Student: The target is a bacterial acyl-CoA thioesterase: MLMAVHRFAYRIPLYETDMGQAVYHGNYFHFFELAREACLREIGFPYPRLVAQKLHLAIVEAHCCYRQSLTYNEEIEIISTILQIKSRSLKFRQQLVKSASGQLATDIHLTMVCINADGKPVALPPEFRAQLEAWQGQAELP

The starting binder is a nanobody: QVQLVETGGGLVQPGGSLRLSCTASGFTLEDYIPTWYRQAPGKQRELVAVIFALDDRTNYTDSVRGRFTISRDNTKNMVYLQMNSLKPEDTAVYYCNVVSNKSWGQGTQVTVSS

Predicted structure:
Amino acid sequence: MLMAVHRFAYRIPLYETDMGQAVYHGNYFHFFELAREACLREIGFPYPRLVAQKLHLAIVEAHCCYRQSLTYNEEIEIISTILQIKSRSLKFRQQLVKSASGQLATDIHLTMVCINADGKPVALPPEFRAQLEAWQGQAELP
Amino acid sequence: QVQLVETGGGLVQPGGSLRLSCTASGFTLEDYIPTWYRQAPGKQRELVAVIFALDDRTNYTDSVRGRFTISRDNTKNMVYLQMNSLKPEDTAVYYCNVVSNKSWGQGTQVTVSS
């Protein structure tokens, strides 16, 4: 059973690095996206179900803190949780650690808005919101 | 080398409280994501609580939410689990770890019974 925390493992391929060196900071978003799609699949509402309804989750704000570089063939783990669910939007928190040491490499907060085919903000589908809320659980204690 | 030692387990009556401690050595706890797991007899080890790096935001498995509180003290390199309103179903060996570390300590036994 899923906890309100999703864990995603990944090995960094050569094509994500700059000539076999460090991962370009923009490419970290590829890893975060893979983790979010895996999370949605495991909670029972895979992203293609949004696409079938002609909906998308657009990133409207991202705050990323880079603490350690990543390199080719490194194994990482991404810990994902949802901080907030609103009528038309949701906020993810994702922390990326190096698998070998457990040391935090990157922390990101993402705000995503549900948009229709015309690019307009619309409500999250009721079933989608319900699955997110069921996975998120009760409000966190202080 | 990451080393984590759990202490504070014991026998307690239903409704009671217990505070577990986890001492980290060989690394700086601040740069990691501490977790508590538990393993009841005949069951798989399950995640109980996590405290995220940087801002200390927490999350819990549903069965303990509202009753357990994970915290850390980076100056002492320690992680804690405050367990309140304990139930017999909380009986397990409790393990402290950090995300991605594959080595487990001995754990500390918590038994909730009258």

Where do they meet?

Tutor: Mostly on the target's strands, around I79, T81, R93, Q95 and V97, and on its loop from S99 to L104. Numbering is sequential along each chain, with no antibody scheme. Every structure and outcome here comes from computation, not from measurement.

Student: Binder L54, in CDR2, rests against target R67, L104 and D107. Does L54G increase binding, decrease it or leave it unchanged?

Tutor: Predicted binding decreases sharply, so the starting design remains the current lead. The variant has no reliable placement. Glycine removes the side chain and loosens the backbone, and either could be costly.

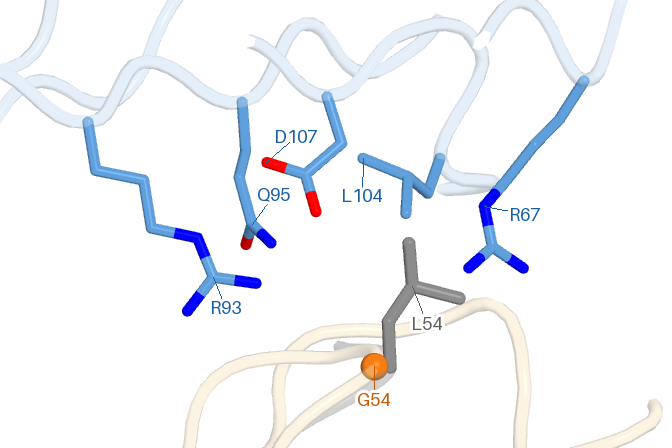
L54G near target R67, L104 and D107, with the old side chain gray, the new one orange and target residues blue. Only one of the repeated predictions is pictured each time, with dashes for its possible hydrogen bonds; the description keeps to bonds found in a majority of the models.

Student: N59 in CDR2 touches target A4 and V5, and hydrogen-bonds to T81 and the A4 backbone. Does the N59G variant bind less well than the current lead?

Tutor: No, it is predicted to bind about as well. G59 only grazes target M3, so asparagine's bonds seem to add little net benefit. The lead keeps N59.

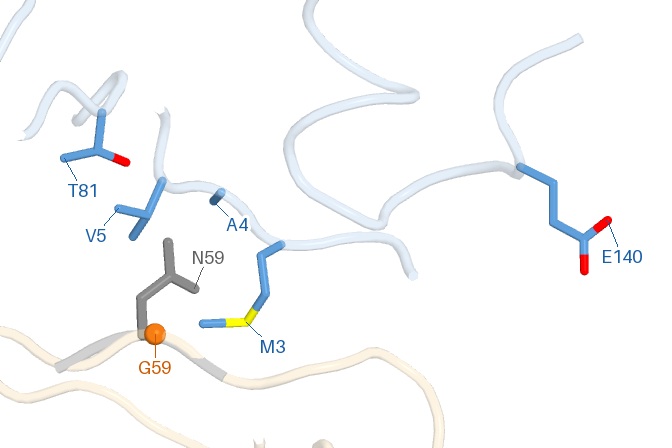
N59G near target M3, A4, V5 and T81.

Student: F52 in CDR2 contacts target V5, I79, T81, R93 and Q95. Does F52Q weaken the interaction?

Tutor: Yes, the predicted interaction weakens greatly, and no dependable complex emerges. A flexible, polar glutamine probably cannot replace a broad ring lying across so many side chains. F52 stays.

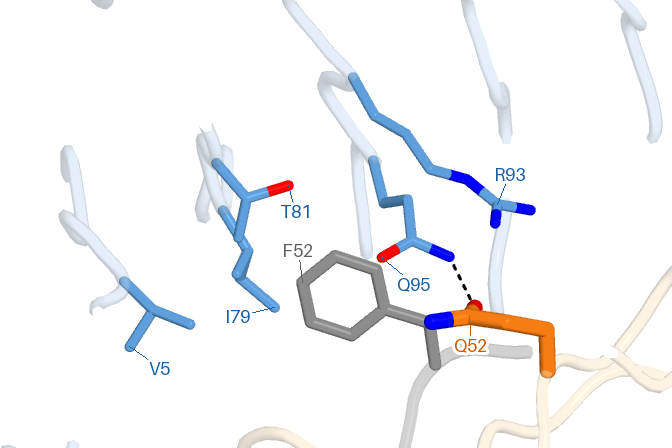
F52Q near target V5, I79, T81, R93 and Q95.

Student: R57 in CDR2 leans on target L83. Is R57F something I'd regret ordering?

Tutor: No, it improves predicted binding and becomes the current lead. F57 touches target T81 as well as L83. An uncharged ring likely suits that leucine and the threonine's methyl group better than arginine does.

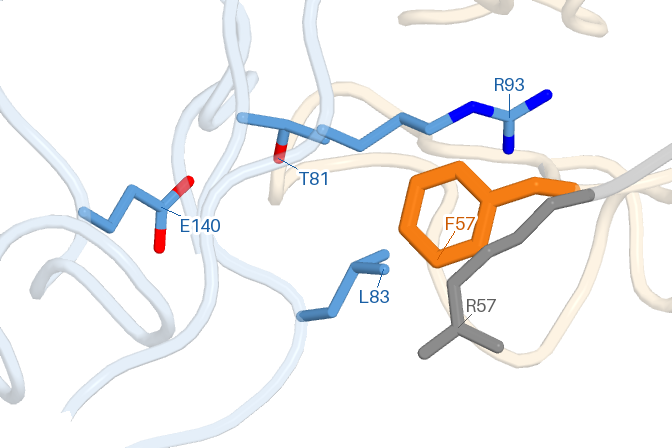
R57F near target T81 and L83.

Student: Binder V99, in CDR3, sits against target I79. Does V99N improve recognition?

Tutor: No, predicted recognition worsens, so valine stays. N99 leaves I79 for the target loop, hydrogen-bonding to the backbone of S99 and A100, while target R7 switches partners from binder Y37 to T35. The new bonds apparently do not repay the lost nonpolar contact.

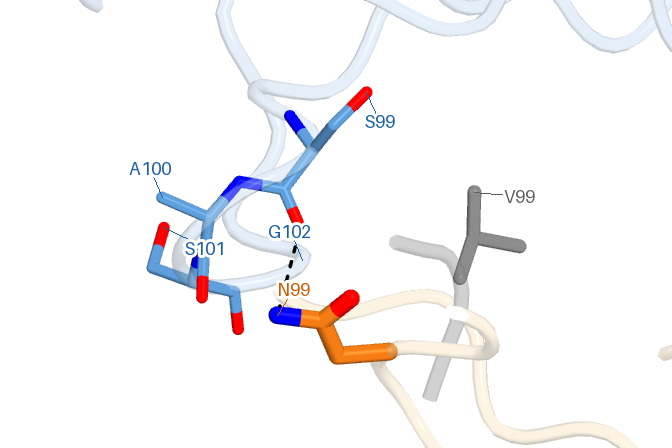
V99N near target S99, A100, S101 and G102, with the old binder laid onto the new pose.

Student: In CDR1, D31 forms a salt bridge with target R67 and a backbone hydrogen bond with L104, while Y32 lies against G102 and Q103. How would you classify the effect of D31N/Y32K?

Tutor: As a large increase in predicted binding, and both substitutions enter the current lead. N31 loses the salt bridge but keeps the backbone bond. K32 retains tyrosine's neighbours and adds a hydrogen bond to the target S101 backbone. Lysine may help secure that loop, but this pair cannot show which substitution matters more.

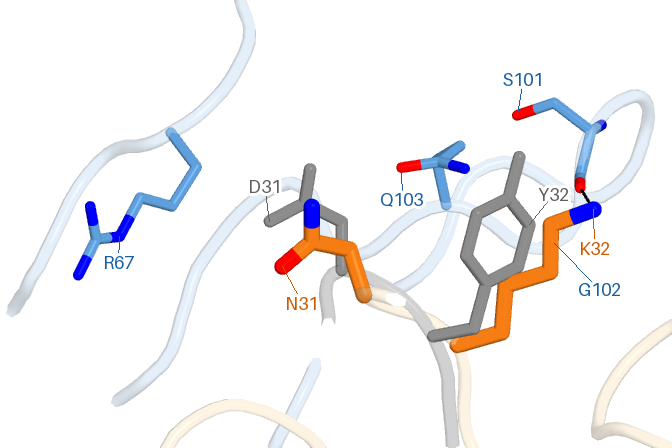
D31N/Y32K near target R67, S101, G102 and Q103.

Student: Binder N31 has that backbone bond, and S100 in CDR3 hydrogen-bonds with target E77 and S99. Does the N31F/S100R variant bind less well than the current lead?

Tutor: Yes, far less well by prediction, and it is dropped. There is no trustworthy pose to inspect. Both side chains grow considerably, so crowding is plausible at either position.

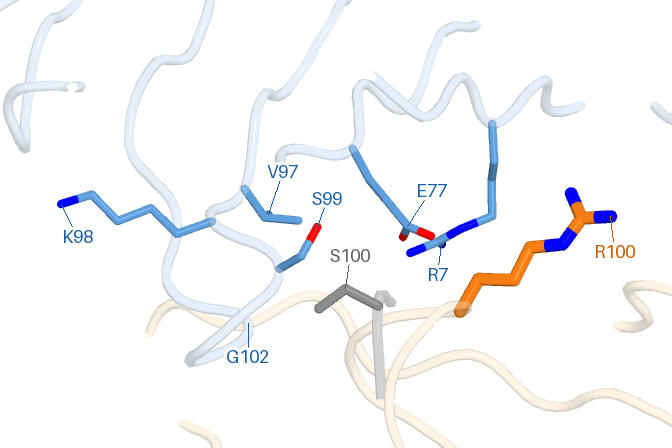
S100R near target E77, V97 and S99.

Student: E30 in CDR1 just brushes target Q103, and binder S100 still bonds with E77 and S99. Does E30D/S100N weaken the interaction?

Tutor: Yes, it weakens the modelled interaction, so the lead stands. N100 keeps target S99 but loses the bond to E77, while binder D30 and N31 both gain bonds to Q103. These contacts do not clearly explain the decline.

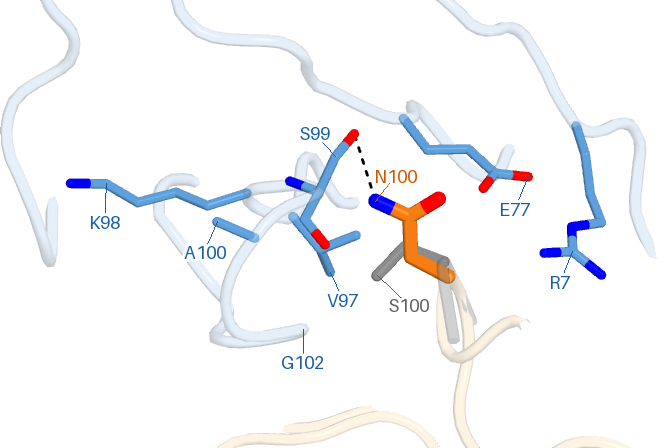
S100N near target E77, S99 and A100.

Student: I33 in CDR1 nestles against target I79, Q95 and V97, and binder L54 against L104 and D107. Would I regret ordering I33P/L54I?

Tutor: Probably; predicted binding gets much worse, with no credible docking, and neither substitution is kept. Proline constrains the backbone, and isoleucine branches closer to it than leucine does. Either might spoil the fit.

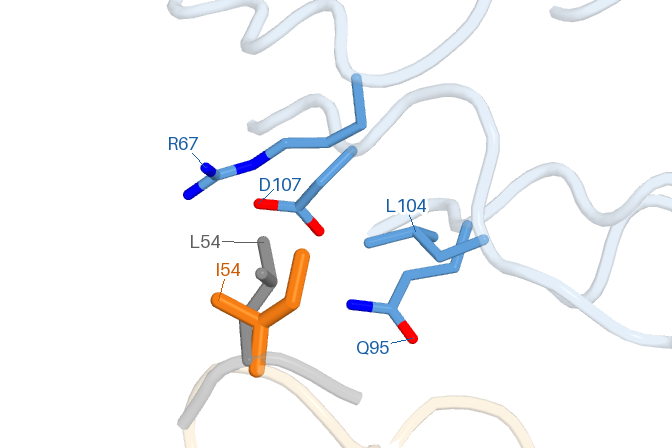
L54I near target R67, L104 and D107, with the variant laid onto the earlier design's pose.

Student: Binder F52 spans target V5, I79, T81, R93 and Q95, with L54 nearby on L104 and D107. Does F52L/L54Y improve recognition?

Tutor: No, computed recognition worsens, and the lead is unchanged. L52 reaches only R93 and Q95, while Y54 trades leucine's partners for contact and a hydrogen bond with target R67. Reduced nonpolar packing at either position could be responsible.

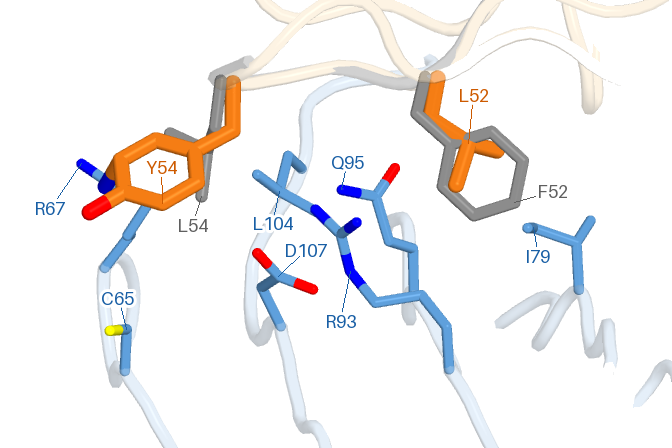
F52L/L54Y near target R67, I79, R93, Q95 and L104.

Student: Binder N59 now hydrogen-bonds to target A4, T81 and Q136, and V99 touches E77 and I79. Is binding increased, decreased or unchanged with N59R/V99I?

Tutor: Increased, in the prediction, making this the current lead. R59 lies along target A4, V5 and T81, bonding to T81 and the I82 backbone. I99 adds target R7 to valine's contacts. Both longer side chains may fill the interface better, though their contributions are not separated.

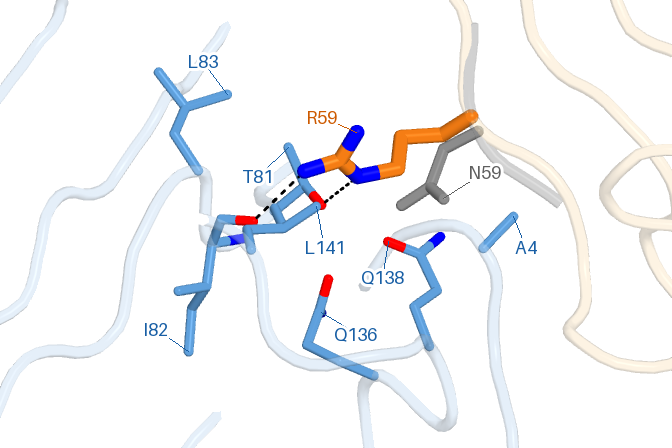
N59R near target A4, T81, I82 and Q136.

Student: Binder S100 hydrogen-bonds to target E77 and touches S99. Does the S100T variant bind less well?

Tutor: No, it is expected to bind just as well, and serine stays. T100 touches E77 but bonds instead to the backbone of target S99 and G102, apparently an even exchange.

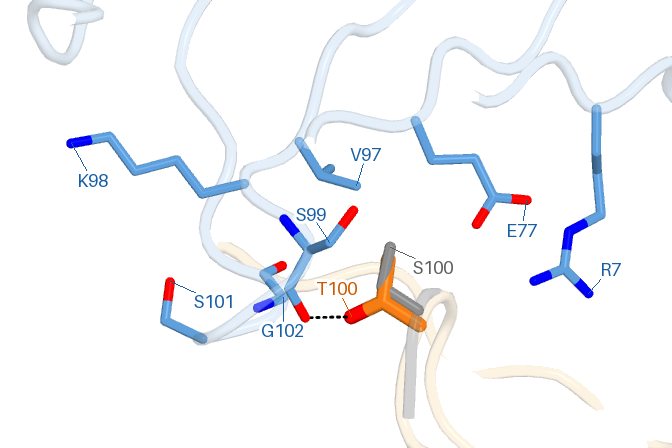
S100T near target E77, S99 and G102.

Student: Binder K32 bonds to the target S101 backbone and contacts G102 and Q103. Does K32R weaken the interaction?

Tutor: No, the predicted interaction is essentially unaffected. R32 makes the same contacts, suggesting that either long, positive hydrogen-bond donor serves. The lead keeps lysine.

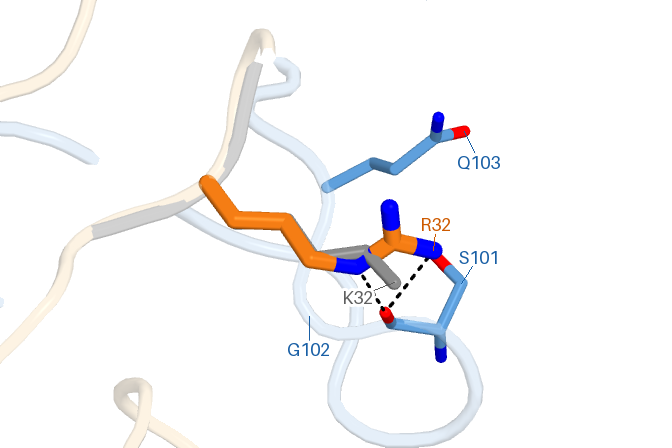
K32R near target S101, G102 and Q103.

Student: With binder K32 on that loop and S100 bonded to target E77, is K32Y/S100T an order I'd regret?

Tutor: Probably; modelled binding gets worse, so it is set aside. Y32 touches target G102 and Q103 without bonding to S101, and binder I33 and F52 lose contact with I79. T100 makes the same contacts as in the single variant. Since S100T alone is neutral, K32Y is the likely cause.

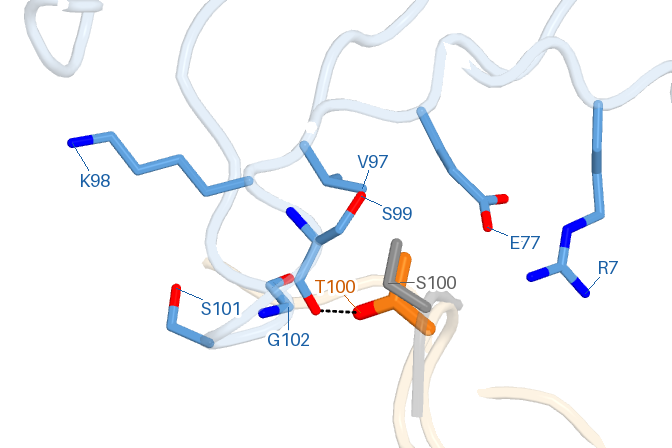
S100T, from K32Y/S100T, near target E77, S99 and G102.

Student: Binder I99 fits against target R7, E77 and I79. Does I99E confer improved recognition?

Tutor: No, recognition is predicted to worsen, and isoleucine stays. E99 forms a salt bridge with R7 but sits near the negative E77, and binder K32 and S100 lose their bonds to target S101 and E77. Repulsion and the cost of burying a charge may outweigh the bridge.

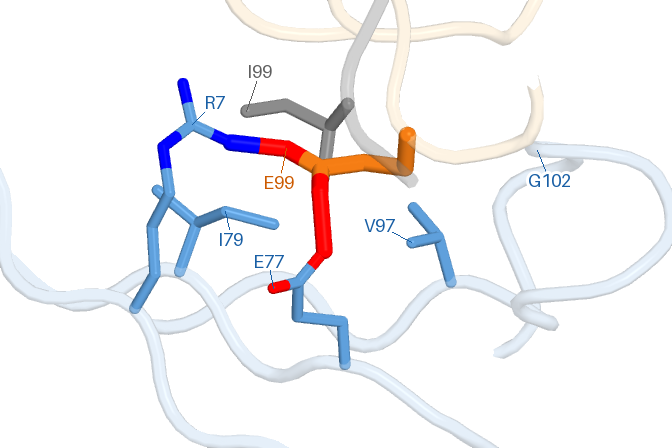
I99E near target R7, E77, I79 and V97.

Student: Binder N31 pairs with the target L104 backbone, and I99 meets R7, E77 and I79. How would you classify N31T/I99R?

Tutor: As a large decrease in predicted binding, so neither is adopted. T31 keeps the backbone bond and adds one to target Q103, but the pose shifts and R99 leaves isoleucine's partners for target S101. Arginine may fit poorly beside target R7, although N31T could contribute too.

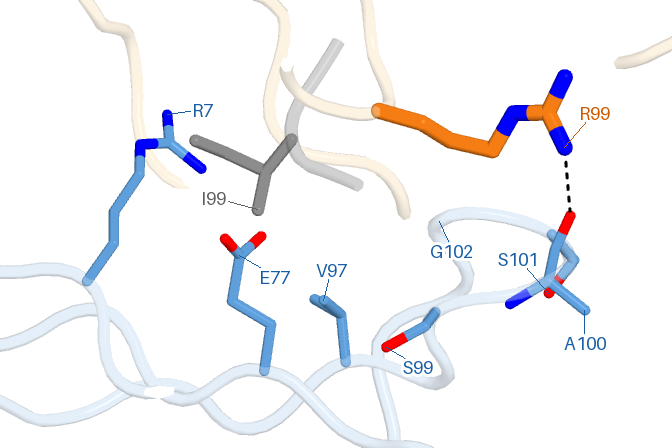
I99R near target R7, E77 and S101.

Student: Binder I33 covers target I79, Q95 and V97. Does the I33S variant bind less well than the current lead?

Tutor: Yes, predicted binding is far poorer, with no convincing placement, so I33 stays. Serine is probably too small and polar to cover I79 and V97.

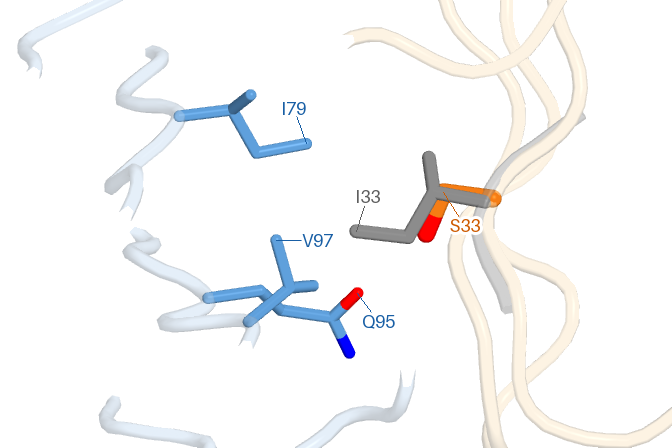
I33S near target I79, Q95 and V97, with the variant laid onto the earlier design's pose.

Student: Which design comes out best overall?

Tutor: The one carrying D31N/Y32K/R57F/N59R/V99I: QVQLVETGGGLVQPGGSLRLSCTASGFTLENKIPTWYRQAPGKQRELVAVIFALDDFTRYTDSVRGRFTISRDNTKNMVYLQMNSLKPEDTAVYYCNVISNKSWGQGTQVTVSS

Its interface is modelled with confidence, and its predicted binding is far better than the starting design's.

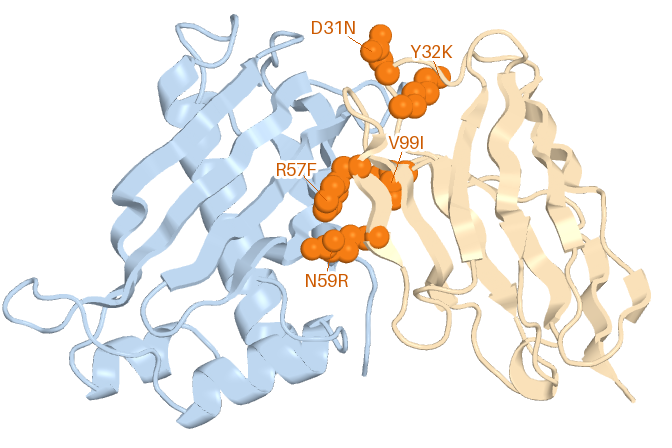
The whole final complex, with the target pale blue, the binder pale orange and side chains that differ from the start as orange spheres.

Student: So what does this target want from a binder?

Tutor: The predictions favor a nonpolar core, with binder I33 and F52 over the strands around target I79 and Q95, and L54 against target L104. Beside that core, they prefer phenylalanine to arginine at binder position 57, and a branched, nonpolar side chain at 99.

Around the edge, they favor lysine or arginine at binder position 32, reaching the target loop's backbone, and accept serine or threonine at 100. Position 31 pairs with the target through its backbone. Position 59 tolerates glycine, and arginine there is part of an improving pair.

They argue against small or polar replacements in the core, and against polar or charged residues at binder position 99. On this surface, a new hydrogen bond or salt bridge does not by itself mean better predicted binding.